# Mutating a nanobody against a GyrI-like protein

The target is a GyrI-like small molecule binding domain-containing protein from an Actinomycetota bacterium.

Target sequence: MVIPAGNYLEVTHEGPISNLAPSYGEAYGVVFPQSGADLRGGPHLELYDAMLNPNADDYKMGILIPVK

Starting nanobody, numbered sequentially: QVQLVESGGGLVQAGDSLRLSCAASGRTESIKHEAWFRQAPGKEREFVAAIDDEDGIKYYADSVRGRFTISKDNAKNTVNLRMNSLKSEDTAIYYCAAETEDDGASAVNEEEYDYWGQGTQVTVSS

A model of the two together, with the target as the first chain:
Amino acid sequence: MVIPAGNYLEVTHEGPISNLAPSYGEAYGVVFPQSGADLRGGPHLELYDAMLNPNADDYKMGILIPVK
Amino acid sequence: QVQLVESGGGLVQAGDSLRLSCAASGRTESIKHEAWFRQAPGKEREFVAAIDDEDGIKYYADSVRGRFTISKDNAKNTVNLRMNSLKSEDTAIYYCAAETEDDGASAVNEEEYDYWGQGTQVTVSS
Repeated sequence: MVIPAGNYLEVTHEGPISNLAPSYGEAYGVVFPQSGADLRGGPHLELYDAMLNPNADDYKMGILIPVK
Repeated sequence: QVQLVESGGGLVQAGDSLRLSCAASGRTESIKHEAWFRQAPGKEREFVAAIDDEDGIKYYADSVRGRFTISKDNAKNTVNLRMNSLKSEDTAIYYCAAETEDDGASAVNEEEYDYWGQGTQVTVSS
């Protein structure tokens, strides 16, 4: 499956997956408002590597906010 | 043929967490994508979250951003929805759905899913 077409603002989460709440706060509360972009309808995405341990301190994944 | 059975629903207070599980049985190797939808009283069923574990993609409705996490446990053939910071507007019957044919269509469209569970009620009181 491919990523749905359109523009995204990507914000990287670093750390264990249990720590996602602060990353979403940063993504939607700081990075997105500062970007000046407008939201596009549809789902937001998380891109992850299924081979990585999501509980590891050095885990990384992408948070993709759909923008116009 | 695939059968899906949801569990984990219940009555909770606003701010609580709840974990829903969807157990798949039958020809589970044919499943391509799995999702959660929900239907509140008097409303149409709406997309909540989906997972494509092969490509490493999770999809979330804006209404649940940062609060819900979908995951898959391949050993148990279950897809889970962890719901944190629950609000009264999260009250709904939650349905698990699975797609066995992938033509590249959008994960948010309920008509893309071939198999559906019976639903589990989640009620969030103030």

Every structure and binding outcome here is a computed prediction, not a measurement.

## A105V

Q: Binder A105, in CDR3, only grazes target M1. What does a branched valine do here?

A: The mutation is predicted to be neutral, so the starting design stays. V105 grazes target V2 instead, probably burying too little surface to matter.

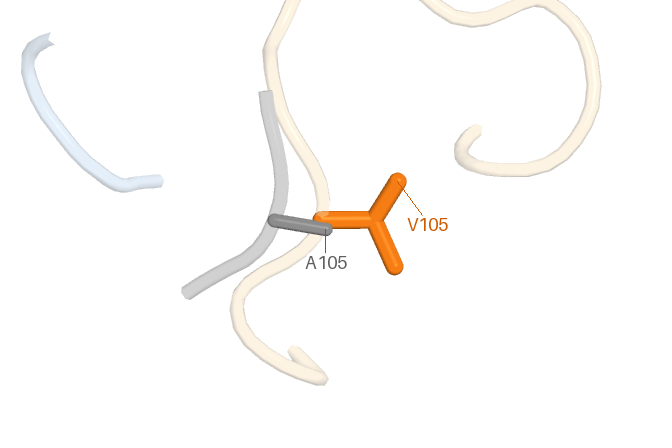
A105V, with the old side chain gray and the new one orange; target residues, blue in the close-ups, are too distant to appear here. Only one of the repeated predictions is pictured each time, with dashes for its possible hydrogen bonds; only those that persist from model to model count as bonds in the text.

## E99I

Q: Binder E99, in CDR3, makes only faint contact with target M1. What if it becomes isoleucine?

A: This is predicted to be beneficial, making the mutant the best design so far. I99 is still only lightly in contact with M1, but binder A105 gains a backbone hydrogen bond with target V2, while binder Y59 leaves target P4. Removing a charge near the methionine may help CDR3 settle against the target.

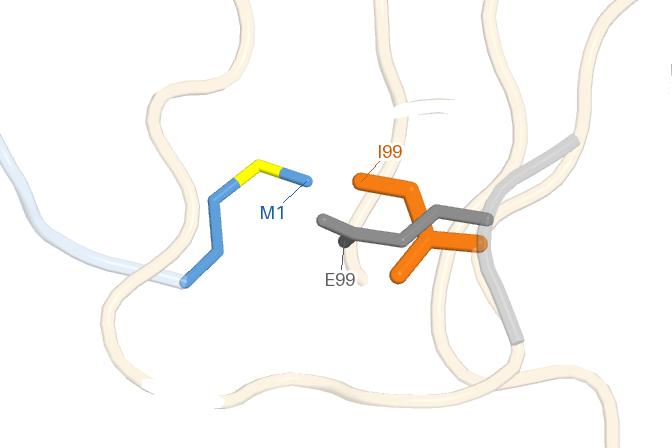
E99I beside target M1.

## I51T

Q: In CDR2, binder I51 rests against target Y48. How does a smaller, polar threonine fare?

A: It is predicted to be neutral and is not kept. Contact with Y48 fades, and binder D52 replaces H33 in hydrogen bonding to the target's M1 backbone. Binder I57 and Y113 gain packing against target L45 and M1, respectively, which may offset the loss.

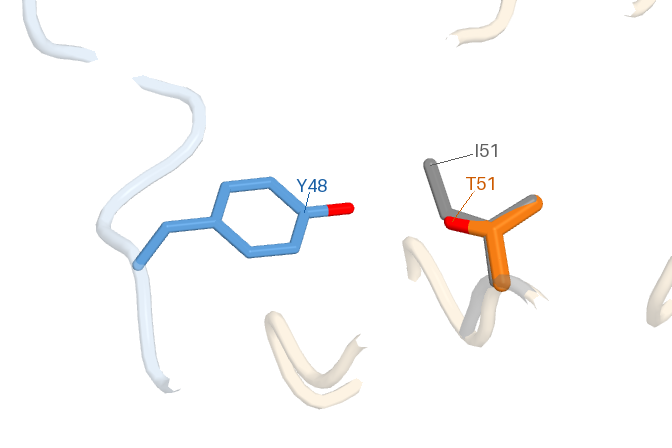
I51T beside target Y48.

## G56R

Q: Binder G56, in CDR2, shares a backbone hydrogen bond with target Y48. What happens with arginine?

A: The change is predicted to be deleterious. The bond survives and R56 reaches target A50, so the contacts do not explain the result. Glycine may allow a backbone shape that other residues adopt less easily.

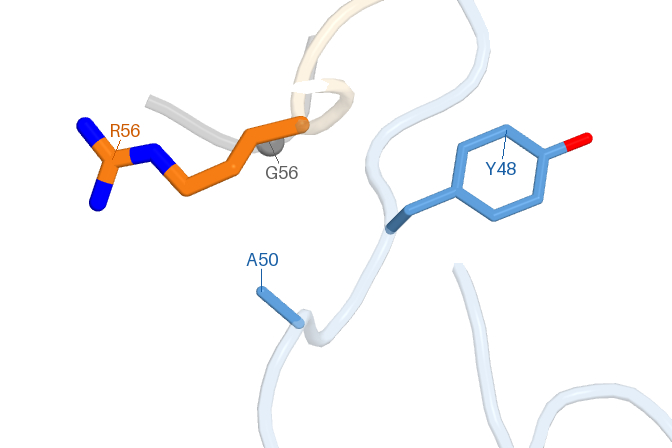
G56R with target Y48 and A50.

## Y59F

Q: Binder Y59, in CDR2, lies against target M1, P43 and L45. What does removing its hydroxyl do?

A: Y59F is predicted to be beneficial and joins E99I in the best design so far. F59 keeps all of those partners. Binder A50 and D52 now pack against target M1, and D52 takes over from binder H33 in bonding to its backbone. A purely nonpolar ring probably suits this hydrophobic patch, where a hydroxyl would be costly to bury.

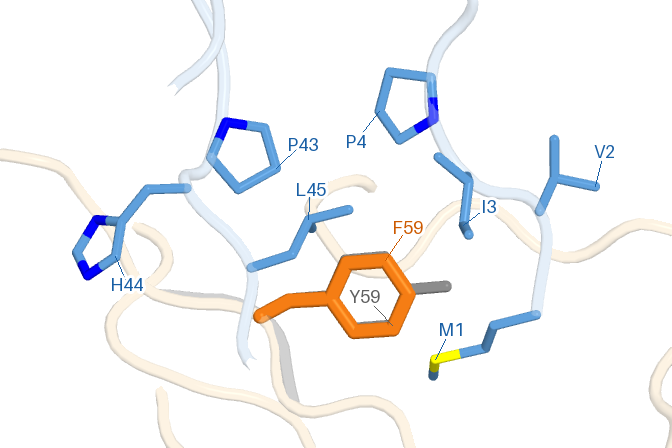
Y59F among target residues including M1, P43 and L45.

## D55G

Q: Binder D55, in CDR2, now only brushes target M1. What follows if it becomes glycine?

A: The mutant is predicted to be strongly deleterious. G55 skims target Y48, and binder D53 loses its hydrogen bond to that residue. Binder D52 lets go of target M1, although binder H33 regains its bond there. The aspartate may help hold the loop in shape, whereas a second glycine beside G56 could leave it too flexible.

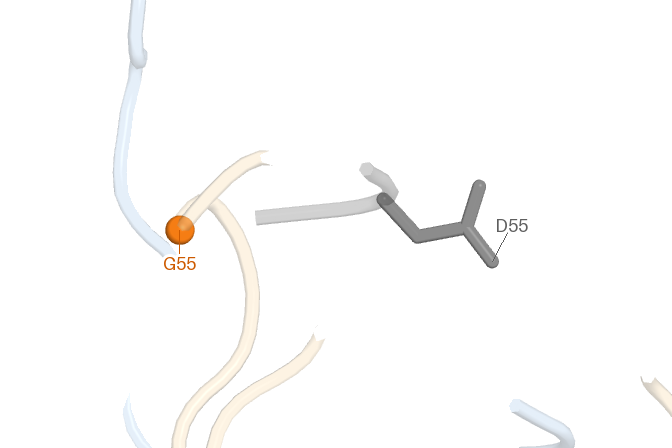
D55G, with the old binder laid onto the new pose and no target residue near enough to draw.

## G56M

Q: Binder G56 meets target Y48 through its backbone. How does an uncharged, flexible methionine do?

A: Methionine is predicted to be deleterious. It keeps the backbone bond and packs against target Y48 and A50, and binder H33 bonds to target M1 again. However, binder D53 loses its bond to Y48, and binder Y113 comes off M1. Since arginine also fares poorly, having a side chain seems to matter more than its charge.

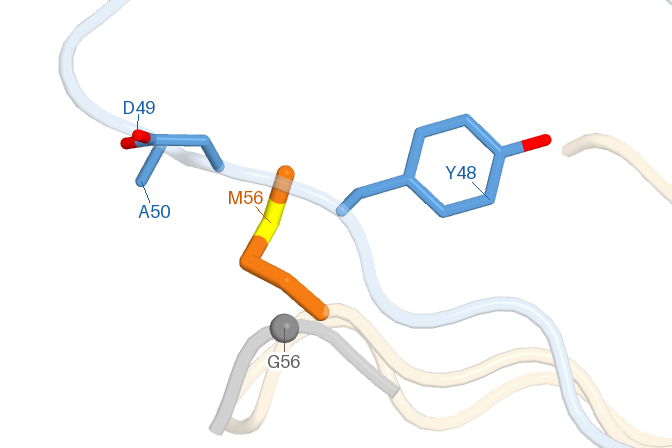
G56M with target Y48, D49 and A50.

## A107G

Q: Binder A107, in CDR3, sits against target M1. What is the effect of deleting its methyl group?

A: The effect is predicted to be deleterious. G107 hardly reaches M1, and binder A50 and Y113 lose their packing there too, though binder F59 picks up target P4. The methyl probably forms part of a snug pocket around the methionine.

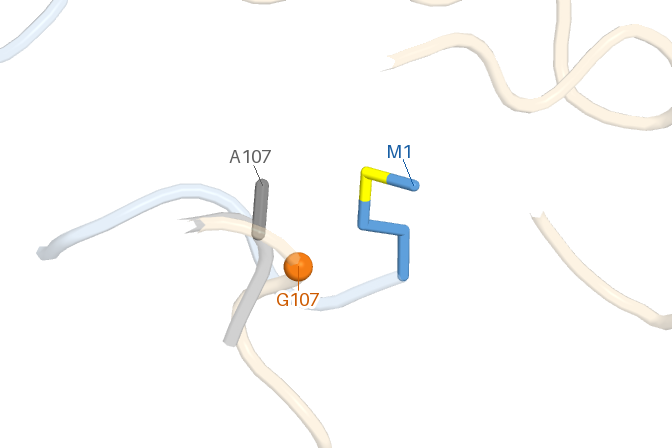
A107G beside target M1.

## F59R

Q: The ring of binder F59 covers target M1, P43 and L45. What if arginine takes its place?

A: This swap is predicted to be strongly deleterious. R59 keeps M1 and L45 and hydrogen bonds to the backbone of target V2, but gives up P43. Binder A50 and Y113 part from M1, while binder T69 meets target I17. The new bond probably cannot repay the cost of putting a charge in a hydrophobic patch.

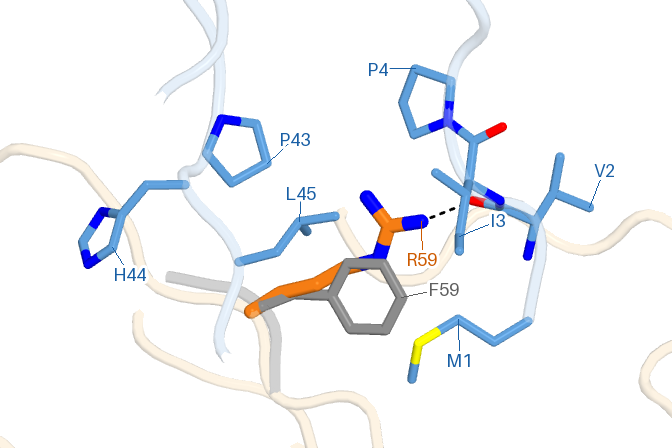
F59R among target residues including M1, V2, P43 and L45.

## A105Y

Q: Binder A105 pairs its backbone with that of target V2. How does a tyrosine here compare?

A: Tyrosine is predicted to be deleterious. Y105 loses the backbone bond and only brushes target M1 and V2, and binder D52 loses its bond to M1. The large ring may disturb how CDR3 lines up with the target's N-terminus.

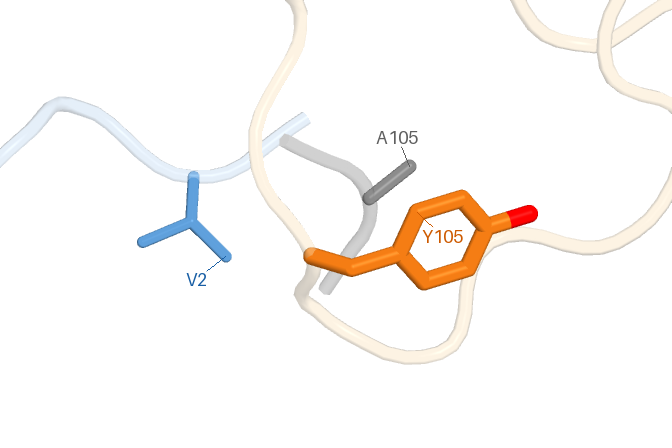
A105Y beside target V2.

## Y113A

Q: Binder Y113, in CDR3, leans on target M1. What does trimming it to alanine do?

A: Trimming it is predicted to be deleterious. A113 has no lasting contact with the target, binder A50 leaves M1, and binder A105 loses its bond to target V2. Binder F47 and F59 gain packing against target P43 and P4, respectively, but that apparently cannot replace an aromatic wall beside the methionine.

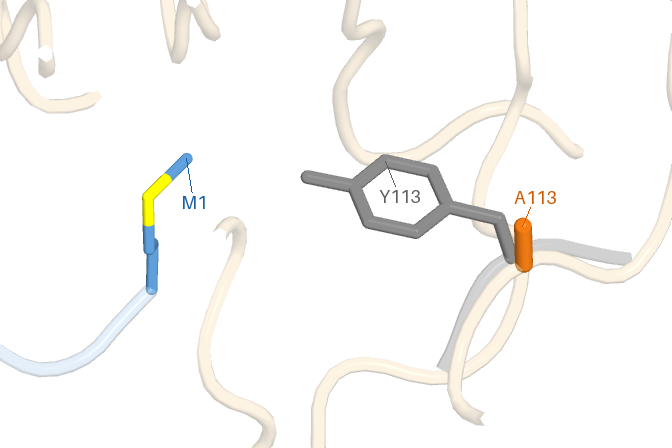
Y113A beside target M1.

## F59G

Q: Binder F59 spans target M1, P43 and L45. What happens with no side chain at all?

A: Glycine is predicted to be deleterious. It makes only glancing contact with target M1, H44 and L45, and binder A50 and Y113 come away from M1. Binder D55 and I57 find new contacts with M1, and binder A107 bonds to target V2, but these likely do not make up for the missing ring.

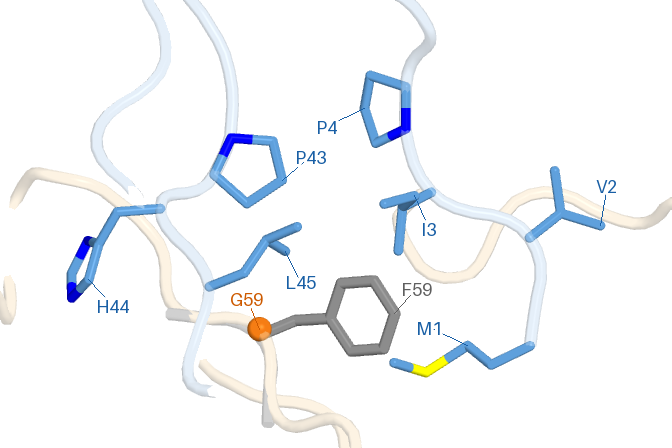
F59G among target residues including M1, P43, H44 and L45.

## A105F

Q: Binder A105 holds target V2 by a backbone hydrogen bond. What does phenylalanine do in its place?

A: A105F is predicted to be deleterious. F105 keeps the bond and packs against target M1, but M1 loses its packing with binder A50 and Y113 and its bond with binder D52. With valine neutral on the starting design and both aromatics unfavorable here, a large ring probably crowds the residues around M1.

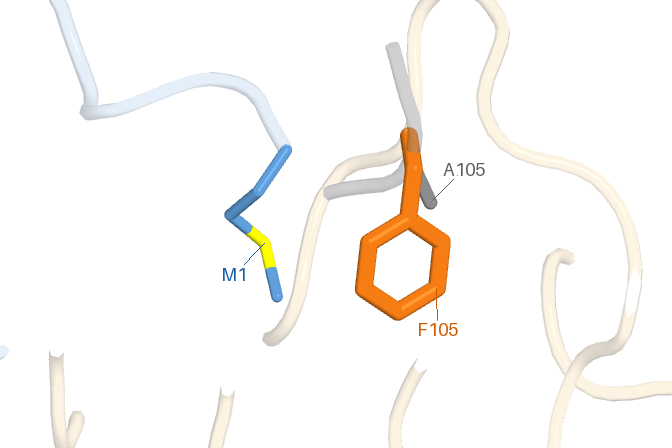
A105F beside target M1.

## I99L

Q: Binder I99 is just within reach of target M1. How does its isomer leucine compare?

A: The exchange is predicted to be neutral, and I99 stays. L99 makes the same light contact, and the other contacts are unchanged. Being nonpolar seems to count for more here than where the side chain branches.

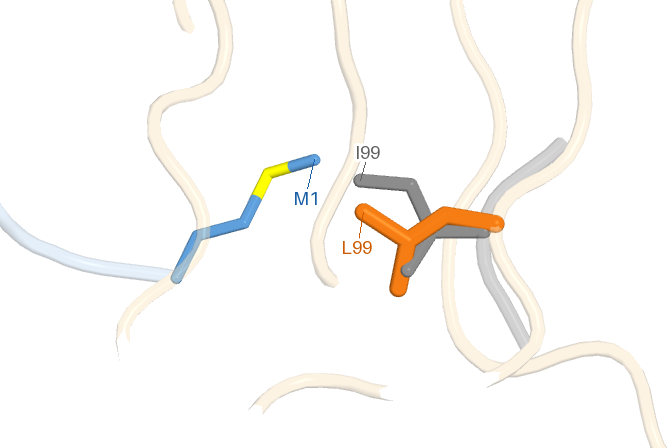
I99L beside target M1.

## I57F

Q: Binder I57, in CDR2, nestles against target I3 and L47. What if it grows into phenylalanine?

A: The larger residue is predicted to be deleterious. F57 keeps both partners and adds target L45, and binder F59 gains I3. These contacts do not account for the outcome, though a β-branched isoleucine may better suit this strand-like stretch.

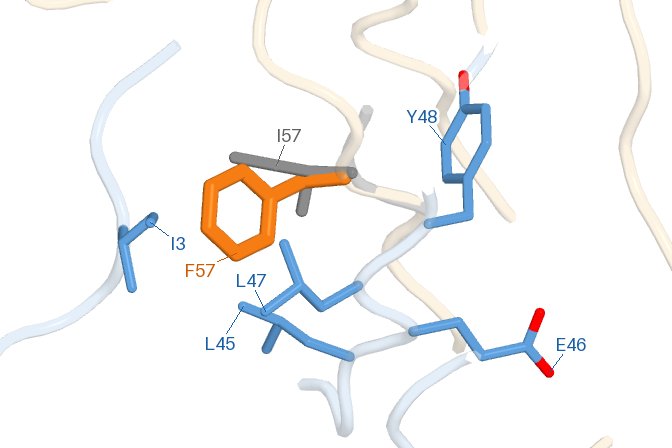
I57F with target residues including I3, L45 and L47.

## G104Y

Q: Binder G104, in CDR3, lightly touches target V2. What comes of placing tyrosine there?

A: The mutation is predicted to be strongly deleterious. The mutant cannot be placed reliably on the target, so its contacts are unknown. The loop may need glycine's small size or backbone freedom, but that is conjecture.

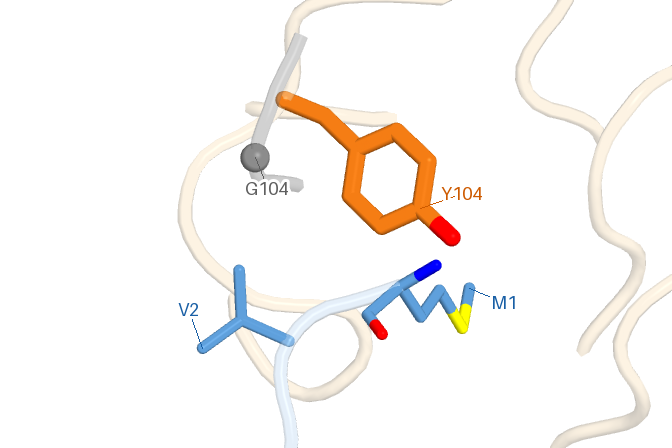
G104Y laid onto the earlier design's pose, with target M1 and V2.

## D52Y

Q: Binder D52, in CDR2, packs against target M1 and hydrogen bonds to its backbone. How does tyrosine fare?

A: It is predicted to be deleterious. Y52 still lies against M1, but the hydrogen bond is gone, as is the packing of binder A50 and Y113 on M1. A short carboxylate probably fits this end of the target chain better than a bulky ring does.

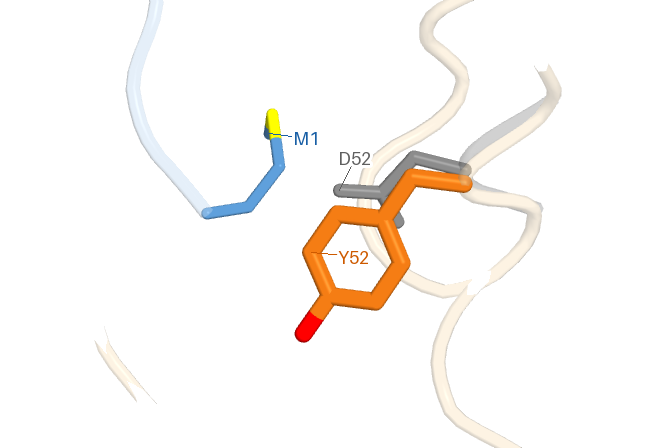
D52Y beside target M1.

## G56R with F59 in place

Q: Binder G56 still pairs with the backbone of target Y48. What does arginine do now that the design carries Y59F?

A: In this setting it is predicted to be strongly deleterious. R56 again keeps the backbone bond and reaches target A50, and binder F59 gains target I3. However, binder A50 and D52 lose the contacts with target M1 that arrived with Y59F, which may explain the larger penalty.

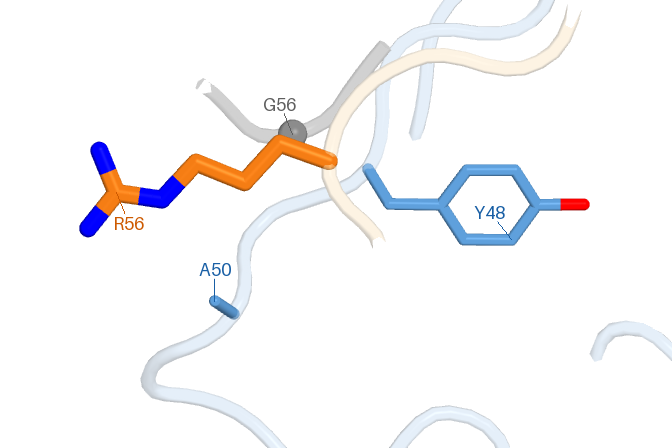
G56R with target Y48 and A50.

## D55E

Q: Binder D55 has only marginal contact with target M1. What does lengthening it to glutamate do?

A: Glutamate is predicted to be neutral, so D55 stays. E55 makes no persistent target contact, and binder D52 stops packing against M1 but keeps its hydrogen bond. Set beside D55G, this suggests that position 55 matters more for supporting the loop than for touching the target.

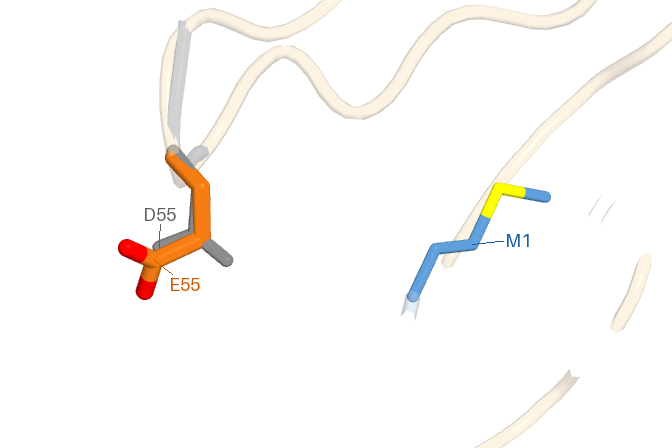
D55E beside target M1.

## The resulting design

The best design overall is E99I/Y59F, which is predicted to bind far better than the starting nanobody.

Its sequence: QVQLVESGGGLVQAGDSLRLSCAASGRTESIKHEAWFRQAPGKEREFVAAIDDEDGIKFYADSVRGRFTISKDNAKNTVNLRMNSLKSEDTAIYYCAAITEDDGASAVNEEEYDYWGQGTQVTVSS

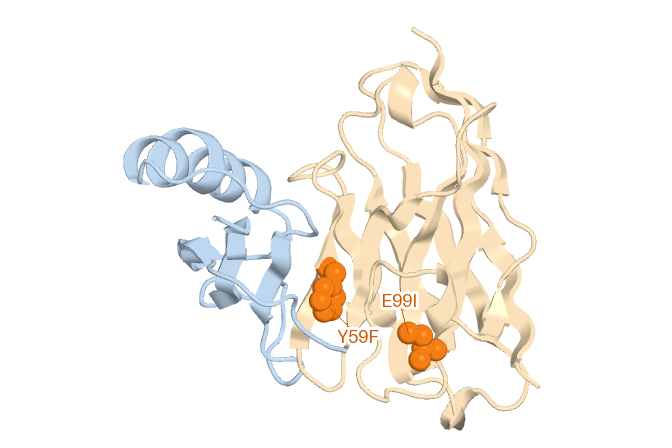
The final complex, with the target pale blue, the binder pale orange and the side chains changed by E99I/Y59F as orange spheres.

## What this target wants from a binder

The predictions favor a binder that pairs with the target strand running from H44 to Y48. Binder G56, K58 and Y60 make backbone hydrogen bonds with target Y48, E46 and H44, respectively. Around them, binder I51 and D53 engage target Y48, binder I57 covers target I3 and L47, and binder R65 rests on target Y28. At binder position 59, phenylalanine is the favored choice of those tried, laying a nonpolar ring across target M1, P43 and L45.

They also favor a close-fitting pocket for target M1, lined by binder H33, A50, F59, A107 and Y113, with binder D52 and D102 bonding to the methionine's backbone. Nearby on the binder, the preference is for a small residue at 105, whose backbone pairs with target V2, along with isoleucine or leucine at 99 and either acidic residue at 55.

The predictions argue against a charge like arginine's at binder position 59, long side chains in place of G56, and aromatic rings at 52, 57, 104 or 105. They also disfavor cutting back binder D55, F59, A107 or Y113. Extra contacts alone are a poor guide, since several mutants gain some and are still predicted to bind less well, often while loosening the pocket around target M1.